# Varying a minibinder against an AsnC family protein

The surface covered on this target, an AsnC family protein from Paenibacillus sp. 1_12, consisted of an exposed strand edge, a largely hydrophobic patch beside it, and a helix bearing acidic side chains.

Target sequence: MEEKGFIEEYRTVVSPQKMGMQSTAYVLFRTRNCHAFLDFCRSSPEVVECYRISGEHNYLLKILTSSTHGLEKFENKCDQYGTYTTLIVMSSPIEHKNLIQEINRLA

Starting binder, 80 residues: NGDAFIVVITNKPPKAKNPKDRKKAIKEQIKQYIENVKSLPKQLPEDIKEGKSPDRLIFAVEVIEMLLRRIKKLLKKLKQ

This is the structural model for those sequences.
């Protein structure tokens, strides 16, 4: 189903040379101008995932940032498109462990 | 520990029908930010014991600084 605007598969092969820590944030976004918002998301390198959702907000974004300064700059650009709530992940106590490796390590 | 810890930031309160409801929403947002400012530093000593990287600790301090700036901006809005 190509209902306009979930093209998240193409990554820049050259771009993500990590220069330090990357932090994850999620943005619950409410916009009345979906086309403009999706175009903005597609052009924003911070946006790594975008989902249409139901409820008060109509989009969920996953973004990566290396600083709160970068997060705030991204949010300032978002202000023109609607209202949003940002959830900054401070810790992920369970990361995606390789279960087989964990079992072997405990043996 | 097994729990995710998340800081929630909202750029605007929910739709407000009048100035009184808008001020109430701003006060609730300030209260929420103050609770995060109180809780984040309490976790730093445990994070250090667990060997969290300095970059993670610096980012947590940056989030506290950001919350304090946002609290100040919201307080200025209550003066309007």
């Amino acid at each position: 189903m190509e209902e306009k605007g979930f093209i998240e598969e193409y990554r820049t092969v050259v771009s993500p040379q990590k220069m330090g820590m990357q932090s994850t944030a999620y943005v619950l976004f409410r916009t009345r101008n979906c086309h403009a918002f999706l175009d903005f998301c597609r052009s924003s390198p911070e946006v790594v995932e975008c989902y249409r959702i139901s409820g008060e907000h109509n989009y969920l974004l996953k973004i990566l940032t290396s600083s709160t300064h970068g997060l705030e700059k991204f949010e300032n650009k978002c202000d023109q498109y609607g209202t949003y709530t940002t959830l900054i992940v401070m810790s992920s106590p369970i990361e995606h462990k390789n279960l087989i490796q964990e079992i072997n390590r405990l043996a | 520990n097994g729990d995710a810890f998340i800081v929630v930031i909202t750029n605007k309160p929910p739709k407000a029908k009048n100035p009184k409801d808008r001020k109430k929403a701003i006060k609730e947002q300030i209260k929420q930010y103050i609770e995060n400012v109180k809780s984040l530093p309490k976790q730093l000593p445990e994070d250090i014991k667990e060997g969290k990287s300095p970059d993670r600790l610096i980012f947590a301090v940056e989030v506290i600084e950001m919350l304090l700036r946002r609290i100040k901006k919201l307080l200025k809005k209550l003066k309007q």

All structures and binding outcomes here were predicted from models, and none was measured.

The binder's strand paired with the target's edge, running from Tyr84 to Met90. The binder's third helix set Phe59 into the adjoining patch, laid Met66 against target Thr68 and Glu72, and offered Arg69 and Arg70 to the acidic helix. Each mutant was made from the running best, and its replacements were carried forward only if predicted binding improved.

## 1. V8I

The V8I mutant was predicted to engage the target about as strongly as the starting design. Like valine, isoleucine at this strand position only grazed target Thr85, Thr86 and Leu87, so the extra carbon added no real packing.

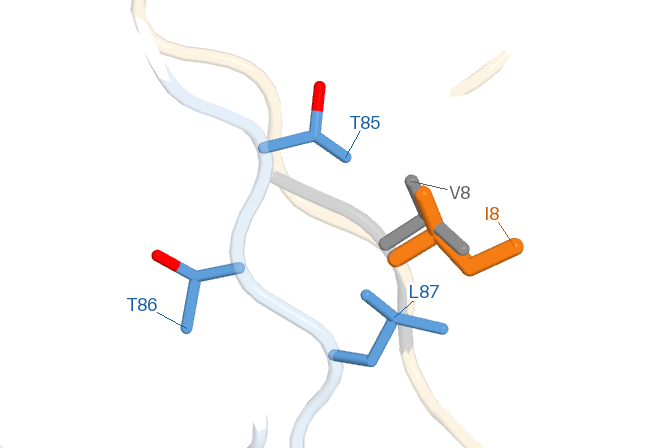
V8I beside target Thr85, Thr86 and Leu87, with the old side chain gray, the new one orange and target residues blue. Each close-up shows one of several predicted models, with close polar atoms joined by dashes; the discussion ignores those that don't recur across predictions.

## 2. N1S

N1S left the modelled interaction essentially alone. Neither side chain at the binder's N-terminus made steady contact with the target. Binder Phe5 lost a backbone hydrogen bond to target Ser91, at no evident cost.

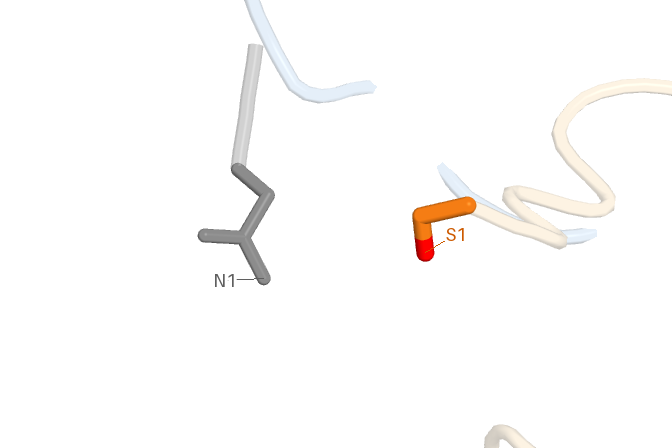
N1S, with the old binder laid onto the new pose and no target residue close enough to draw.

## 3. N1Y

The N1Y replacement made little difference to predicted affinity. Even a large aromatic ring found no lasting partner from this loop. Elsewhere, binder Asp3 gained a backbone hydrogen bond to target Ser91, while binder Asn11 lost its bond to the backbone of target Gly82.

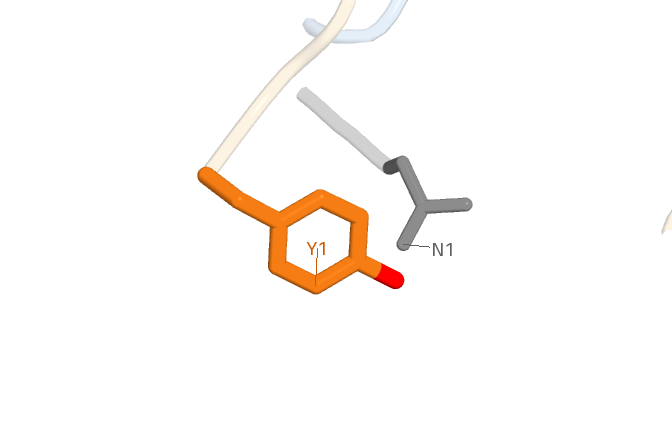
N1Y, with the old binder overlaid on the new pose and no target residue near enough to show.

## 4. V8Q+I9M

In the V8Q+I9M mutant, the computed interaction was strengthened, making it the running best. Binder Gln8 packed against target Thr85 and Leu87, which valine had only brushed. Binder Met9 kept the backbone pairing with target Thr86 and added side-chain contact with Thr86 and Ile88, while binder Ile6 reached target Val89. Longer, flexible side chains probably covered both faces of the paired strands better, though this mutant did not separate their contributions.

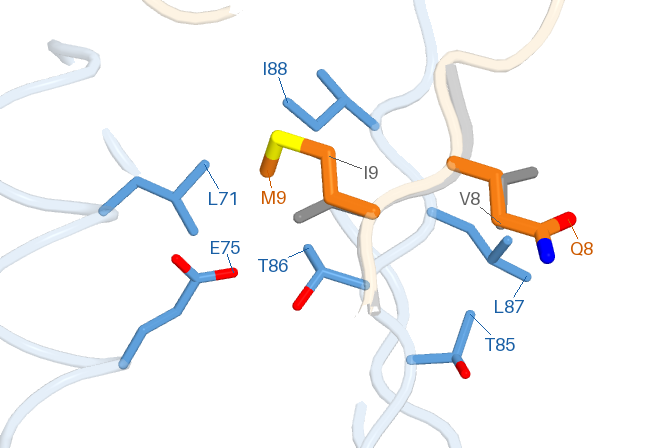
V8Q+I9M with target Leu71, Glu75 and Thr85 through Ile88.

## 5. E62D

For E62D, the prediction was neutral for binding. Glu62, on the binder's third helix, had rested against target Thr68 and hydrogen-bonded to its backbone. The shorter aspartate kept only the packing, suggesting that the bond was worth little.

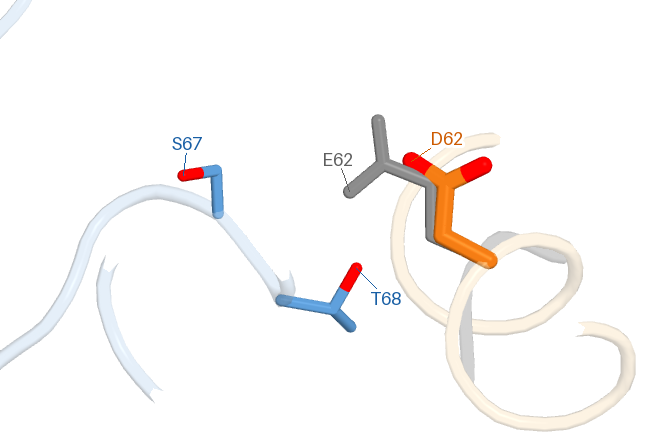
E62D beside target Ser67 and Thr68.

## 6. F59L

The F59L mutant was predicted to bind less strongly than the running best. The binder's phenyl ring had touched target Met21, Ser23, Thr65 through Thr68, and Ile88, whereas leucine lay against Met90 alone. Binder Ile6, Met9 and Asp55 each lost a contact too. Hydrophobicity was apparently insufficient without the breadth of a ring.

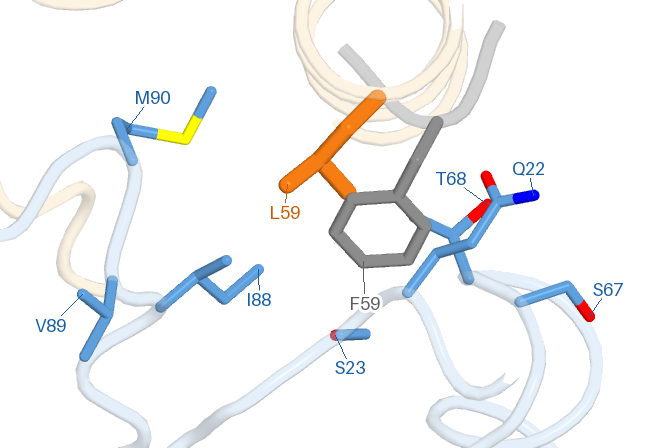
F59L among target Ser23, Ser67, Thr68, Ile88 and Met90.

## 7. Q8H+R56K+M66E+R69V

Q8H+R56K+M66E+R69V greatly weakened the predicted interaction. Previously, binder Gln8 had contacted target Thr85 and Leu87, binder Arg56 had touched target Met21, and binder Met66 and Arg69 had both engaged target Glu72. The mutant could not be placed reliably, so its contacts offered no explanation. Putting a carboxylate near Glu72 while removing a salt bridge to it was plausibly unfavorable, but no single replacement could be blamed.

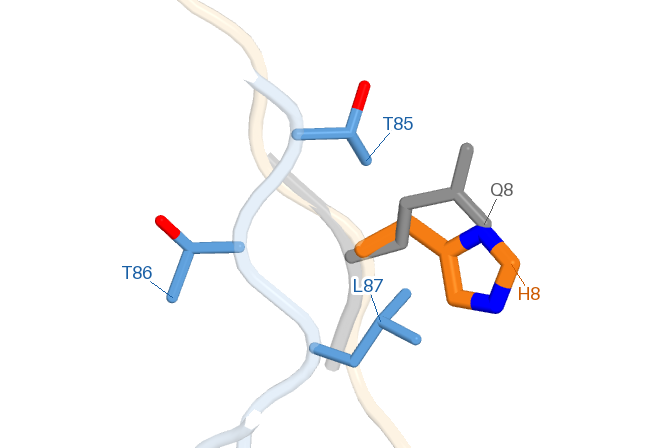
The Q8H replacement with target Thr85, Thr86 and Leu87.

## 8. M66N

The M66N replacement compromised predicted affinity. Methionine had stretched from the third helix across target Thr68 and Glu72, but asparagine scarcely reached Glu72. Binder Arg70 also lost its salt bridge to that glutamate, and the binder's strand lost some packing. A short, polar amide seemed a poor cover for the nonpolar parts of these target side chains.

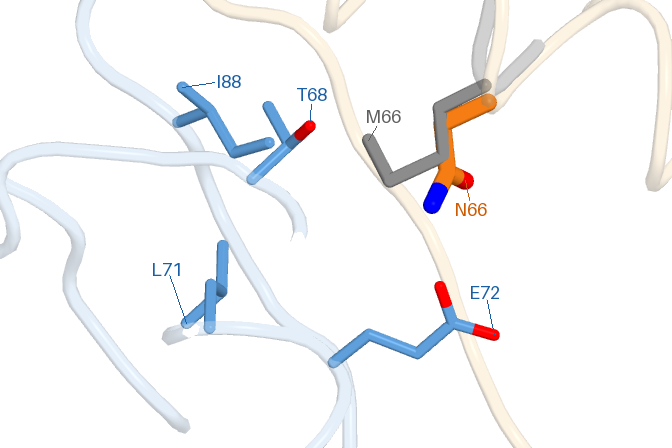
M66N near target Thr68, Leu71, Glu72 and Ile88.

## 9. E62Y+R70K

With E62Y+R70K, the modelled interaction was weakened. Binder Tyr62 still leaned on target Thr68 but made no hydrogen bond to its backbone. Binder Lys70 paired only with target Glu75, where arginine had bridged Glu72 as well. New packing elsewhere along the third helix came with losses on the binder's strand, and the pair alone could not show which replacement cost more.

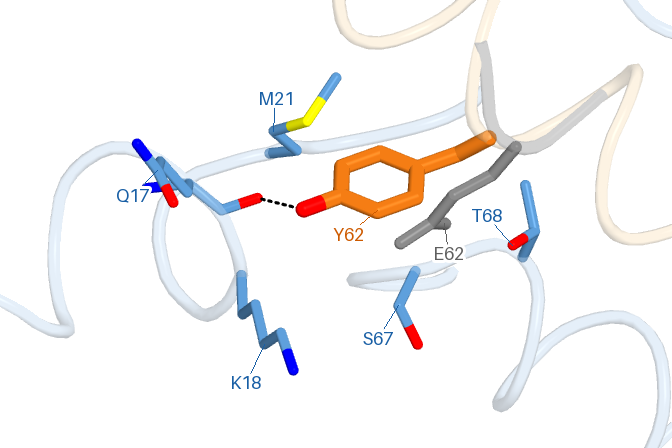
The E62Y replacement with target Gln17, Lys18, Met21, Ser67 and Thr68.

## 10. K12L+R70H

The computed verdict on K12L+R70H was that it destabilized binding. Leu12, in the binder's first helix, only skimmed target Thr83, while lysine had lacked a steady partner. Binder His70 traded salt bridges with target Glu72 and Glu75 for a hydrogen bond to Glu72. Lost charge and reach beside the acidic helix seemed the likelier cause, although R70H was not tested alone.

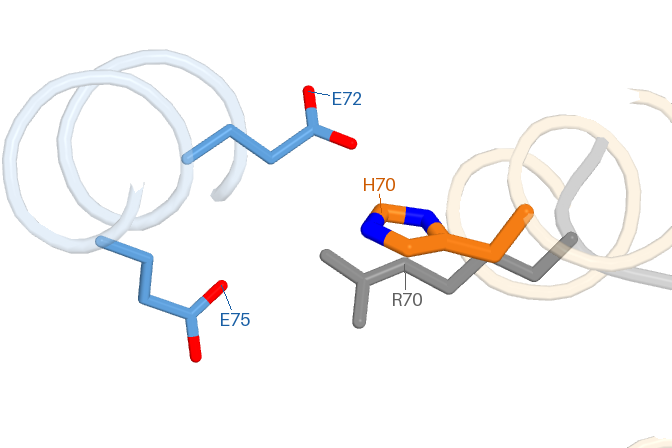
The R70H replacement facing target Glu72 and Glu75.

## 11. F59H+R70T

The F59H+R70T mutant was expected to hold the target less tightly than the running best. Binder His59 hydrogen-bonded to target Ser23 and the backbone of Gln22, but its packing shrank to Ser23 alone. Binder Thr70 made no lasting contact, leaving the arginine's salt bridges unreplaced. Either loss could have outweighed the new hydrogen bonds.

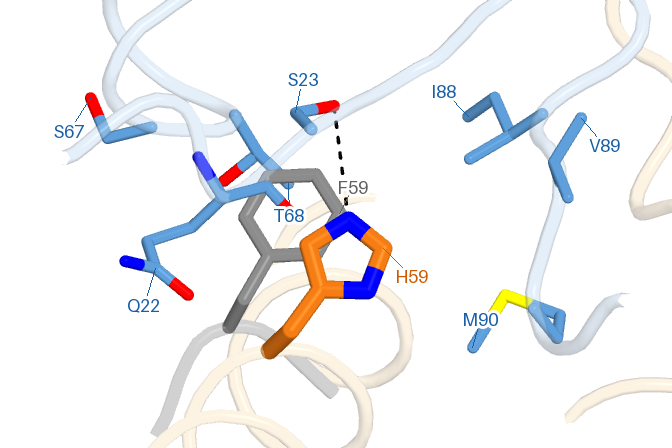
The F59H replacement among target Gln22, Ser23, Thr68, Ile88 and Met90.

## 12. A60T

A60T strengthened the predicted interaction and was carried forward. Alanine on the third helix had hardly reached target Met90, whereas threonine packed against it, and binder Phe59 now did so too. The slightly larger, branched side chain probably filled spare room around this methionine.

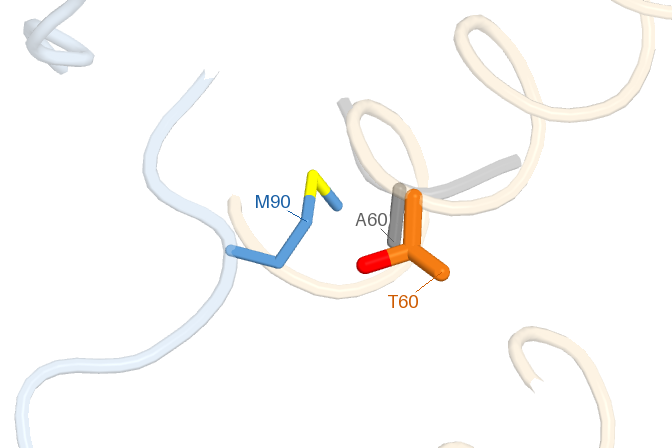
A60T next to target Met90.

## 13. Q8A

The Q8A replacement spared predicted affinity. Alanine gave up the glutamine's packing against target Thr85 and Leu87, while binder Thr10 gained a hydrogen bond to Thr85. This tolerance hinted that Met9 had mattered more in V8Q+I9M, although the new bond may have compensated. Gln8 stayed in the running best.

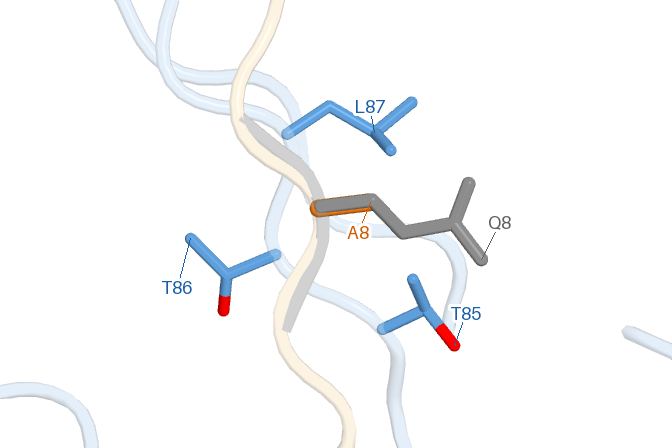
Q8A beside target Thr85, Thr86 and Leu87.

## 14. K12Y+F59Y

In the K12Y+F59Y mutant, the computed interaction was preserved. Binder Tyr12 settled against target Thr83, which lysine had only grazed. Binder Tyr59 reproduced the phenylalanine's contacts with target Met21, Ser23, Ser67, Thr68, Ile88 and Met90, so the patch appeared to accept either six-membered ring. Neither replacement was kept from this mutant.

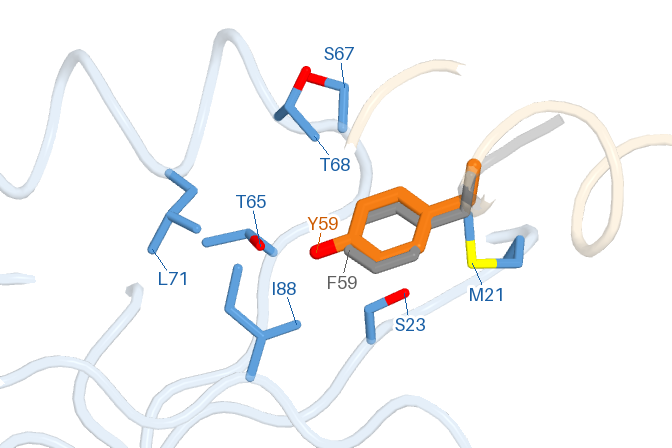
The F59Y replacement among target Met21, Ser23, Ser67, Thr68 and Ile88.

## 15. Q43L

Q43L was predicted to stabilize binding and joined the running best. Glutamine on the binder's second helix had lightly touched target Met90, and leucine made only glancing contact with Met90 and Ser91. Binder Ile6 lost its packing against target Val89. The contacts did not explain the gain, though a less polar neighbor might have suited the methionine.

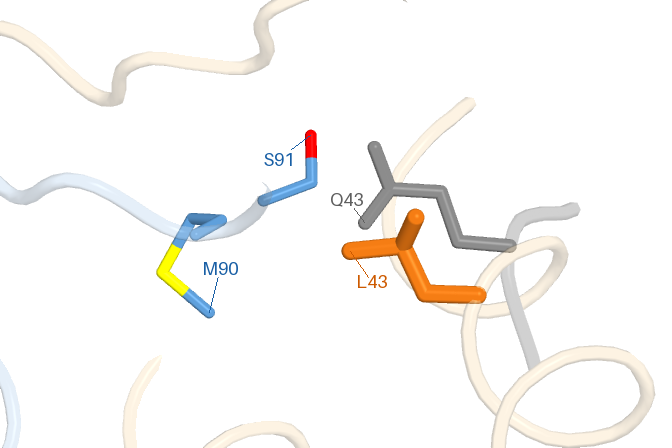
Q43L near target Met90 and Ser91.

## 16. E62D

On this background, the E62D mutant was modelled as binding about as strongly as the running best. Aspartate stayed against target Thr68 but lost the hydrogen bonds to both its backbone and its side chain. Those bonds again looked dispensable, perhaps because water could substitute for them.

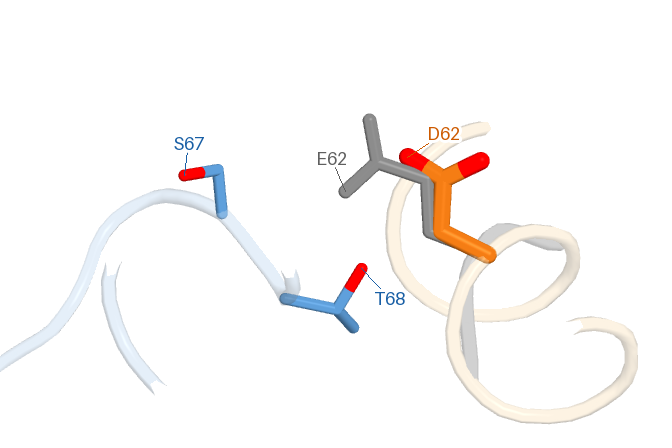
E62D with target Ser67 and Thr68.

## 17. T10S+P14E+F59Y+E62D

Together, T10S+P14E+F59Y+E62D strengthened the modelled interaction, and all four were kept. Binder Ser10 retained the hydrogen bond to the backbone of target Tyr84 and added packing against Thr85. Binder Tyr59 gained a hydrogen bond to target Ser23 while losing touch with Ser66 and Ile88, and binder Asp62 kept only the packing against target Thr68.

Binder Glu14, like the proline before it, had no steady target partner, but its neighbor Lys15 gained a salt bridge and a hydrogen bond with target Asp79. Removing proline may have let the first helix adjust, although no one replacement could be credited.

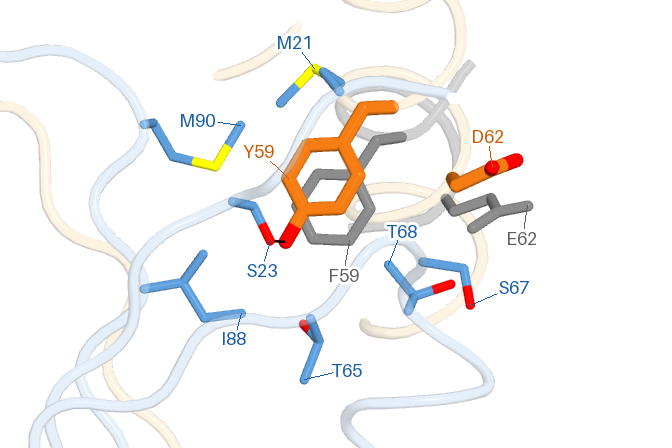
The F59Y and E62D replacements among target Met21, Ser23, Ser67, Thr68 and Met90.

## 18. R70K

The R70K replacement left predicted affinity about where it was. Lysine kept the salt bridge to target Glu75 and lost the one to Glu72, while binder Met66 gained contact with target Leu71. A long, positive side chain seemed sufficient. That cast suspicion on E62Y in the earlier E62Y+R70K pair, though the backgrounds differed.

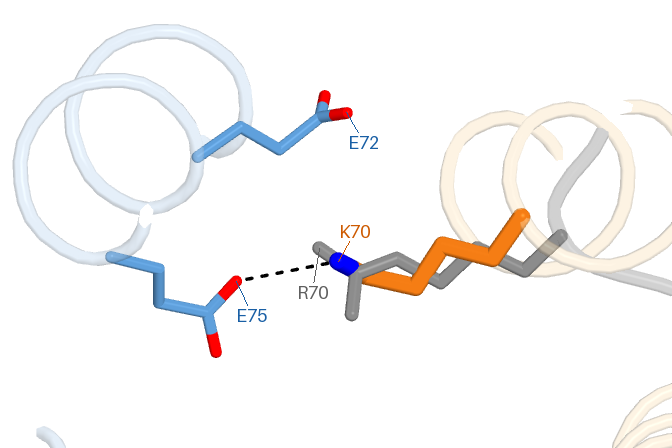
R70K facing target Glu72 and Glu75.

## 19. A4V+V7L+D62Q+M66F

In the A4V+V7L+D62Q+M66F mutant, the predicted interaction was severely weakened. Binder Val4 added contact with target Ser92, binder Phe66 added target Leu71 and Ile88, and binder Gln62 exchanged packing against target Thr68 for a backbone hydrogen bond.

However, binder Leu7 lost the valine's contact with target Met90, binder Met9 no longer packed against target Thr86 and Ile88, and binder Tyr59 lost its bond to target Ser23. The added bulk may have crowded out a better fit, but the individual effects remained unresolved.

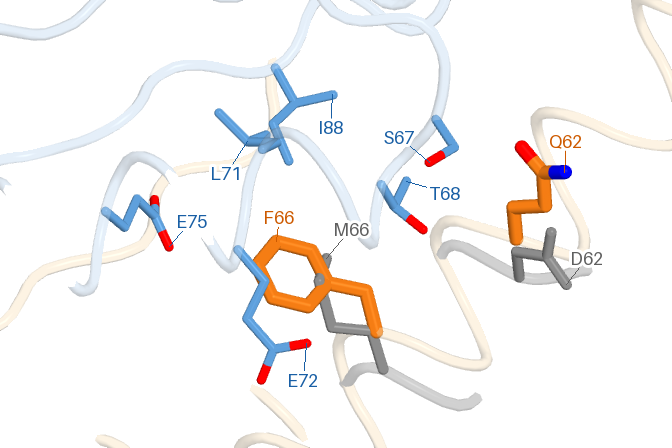
The D62Q and M66F replacements with target Thr68, Leu71, Glu72 and Ile88.

## The overall best design

The best design came from mutant 17 and was predicted to bind far better than the start, with a confidently modelled interface. It carried V8Q+I9M+T10S+P14E+Q43L+F59Y+A60T+E62D.

Final sequence: NGDAFIVQMSNKPEKAKNPKDRKKAIKEQIKQYIENVKSLPKLLPEDIKEGKSPDRLIYTVDVIEMLLRRIKKLLKKLKQ

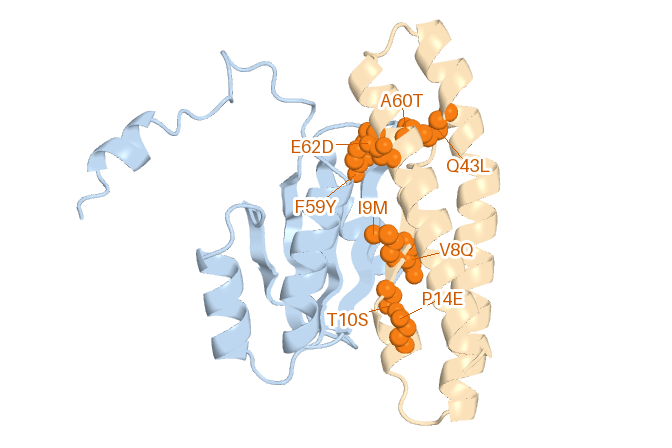
The whole final complex, with the target pale blue, the binder pale orange and side chains that differ from the start as orange spheres.

## What this target wants from a binder

The predictions favored backbone pairing with the target's strand edge through binder positions 5, 7, 9 and 11. The best design supplemented this with Val7 and Met9 against target Ile88, and surrounded target Met90 with binder Phe5, Val7, Leu40, Tyr59, Thr60 and Val63. Both single replacements that improved predicted binding, A60T and Q43L, lay near that methionine.

On the binder's third helix, the models preferred phenylalanine or tyrosine at 59, a flexible, nonpolar methionine at 66, and positive side chains at 69 and 70 facing target Glu72 and Glu75. Binder Lys15 extended that charge pairing to target Asp79. Binder positions 1 and 8 were tolerant, and 62 accepted either acidic residue.

The predictions argued against leucine at binder position 59 and asparagine at 66. Less directly, since the evidence came from combined replacements, they disfavored stripping positive charge from opposite the acidic helix or enlarging several interface side chains at once.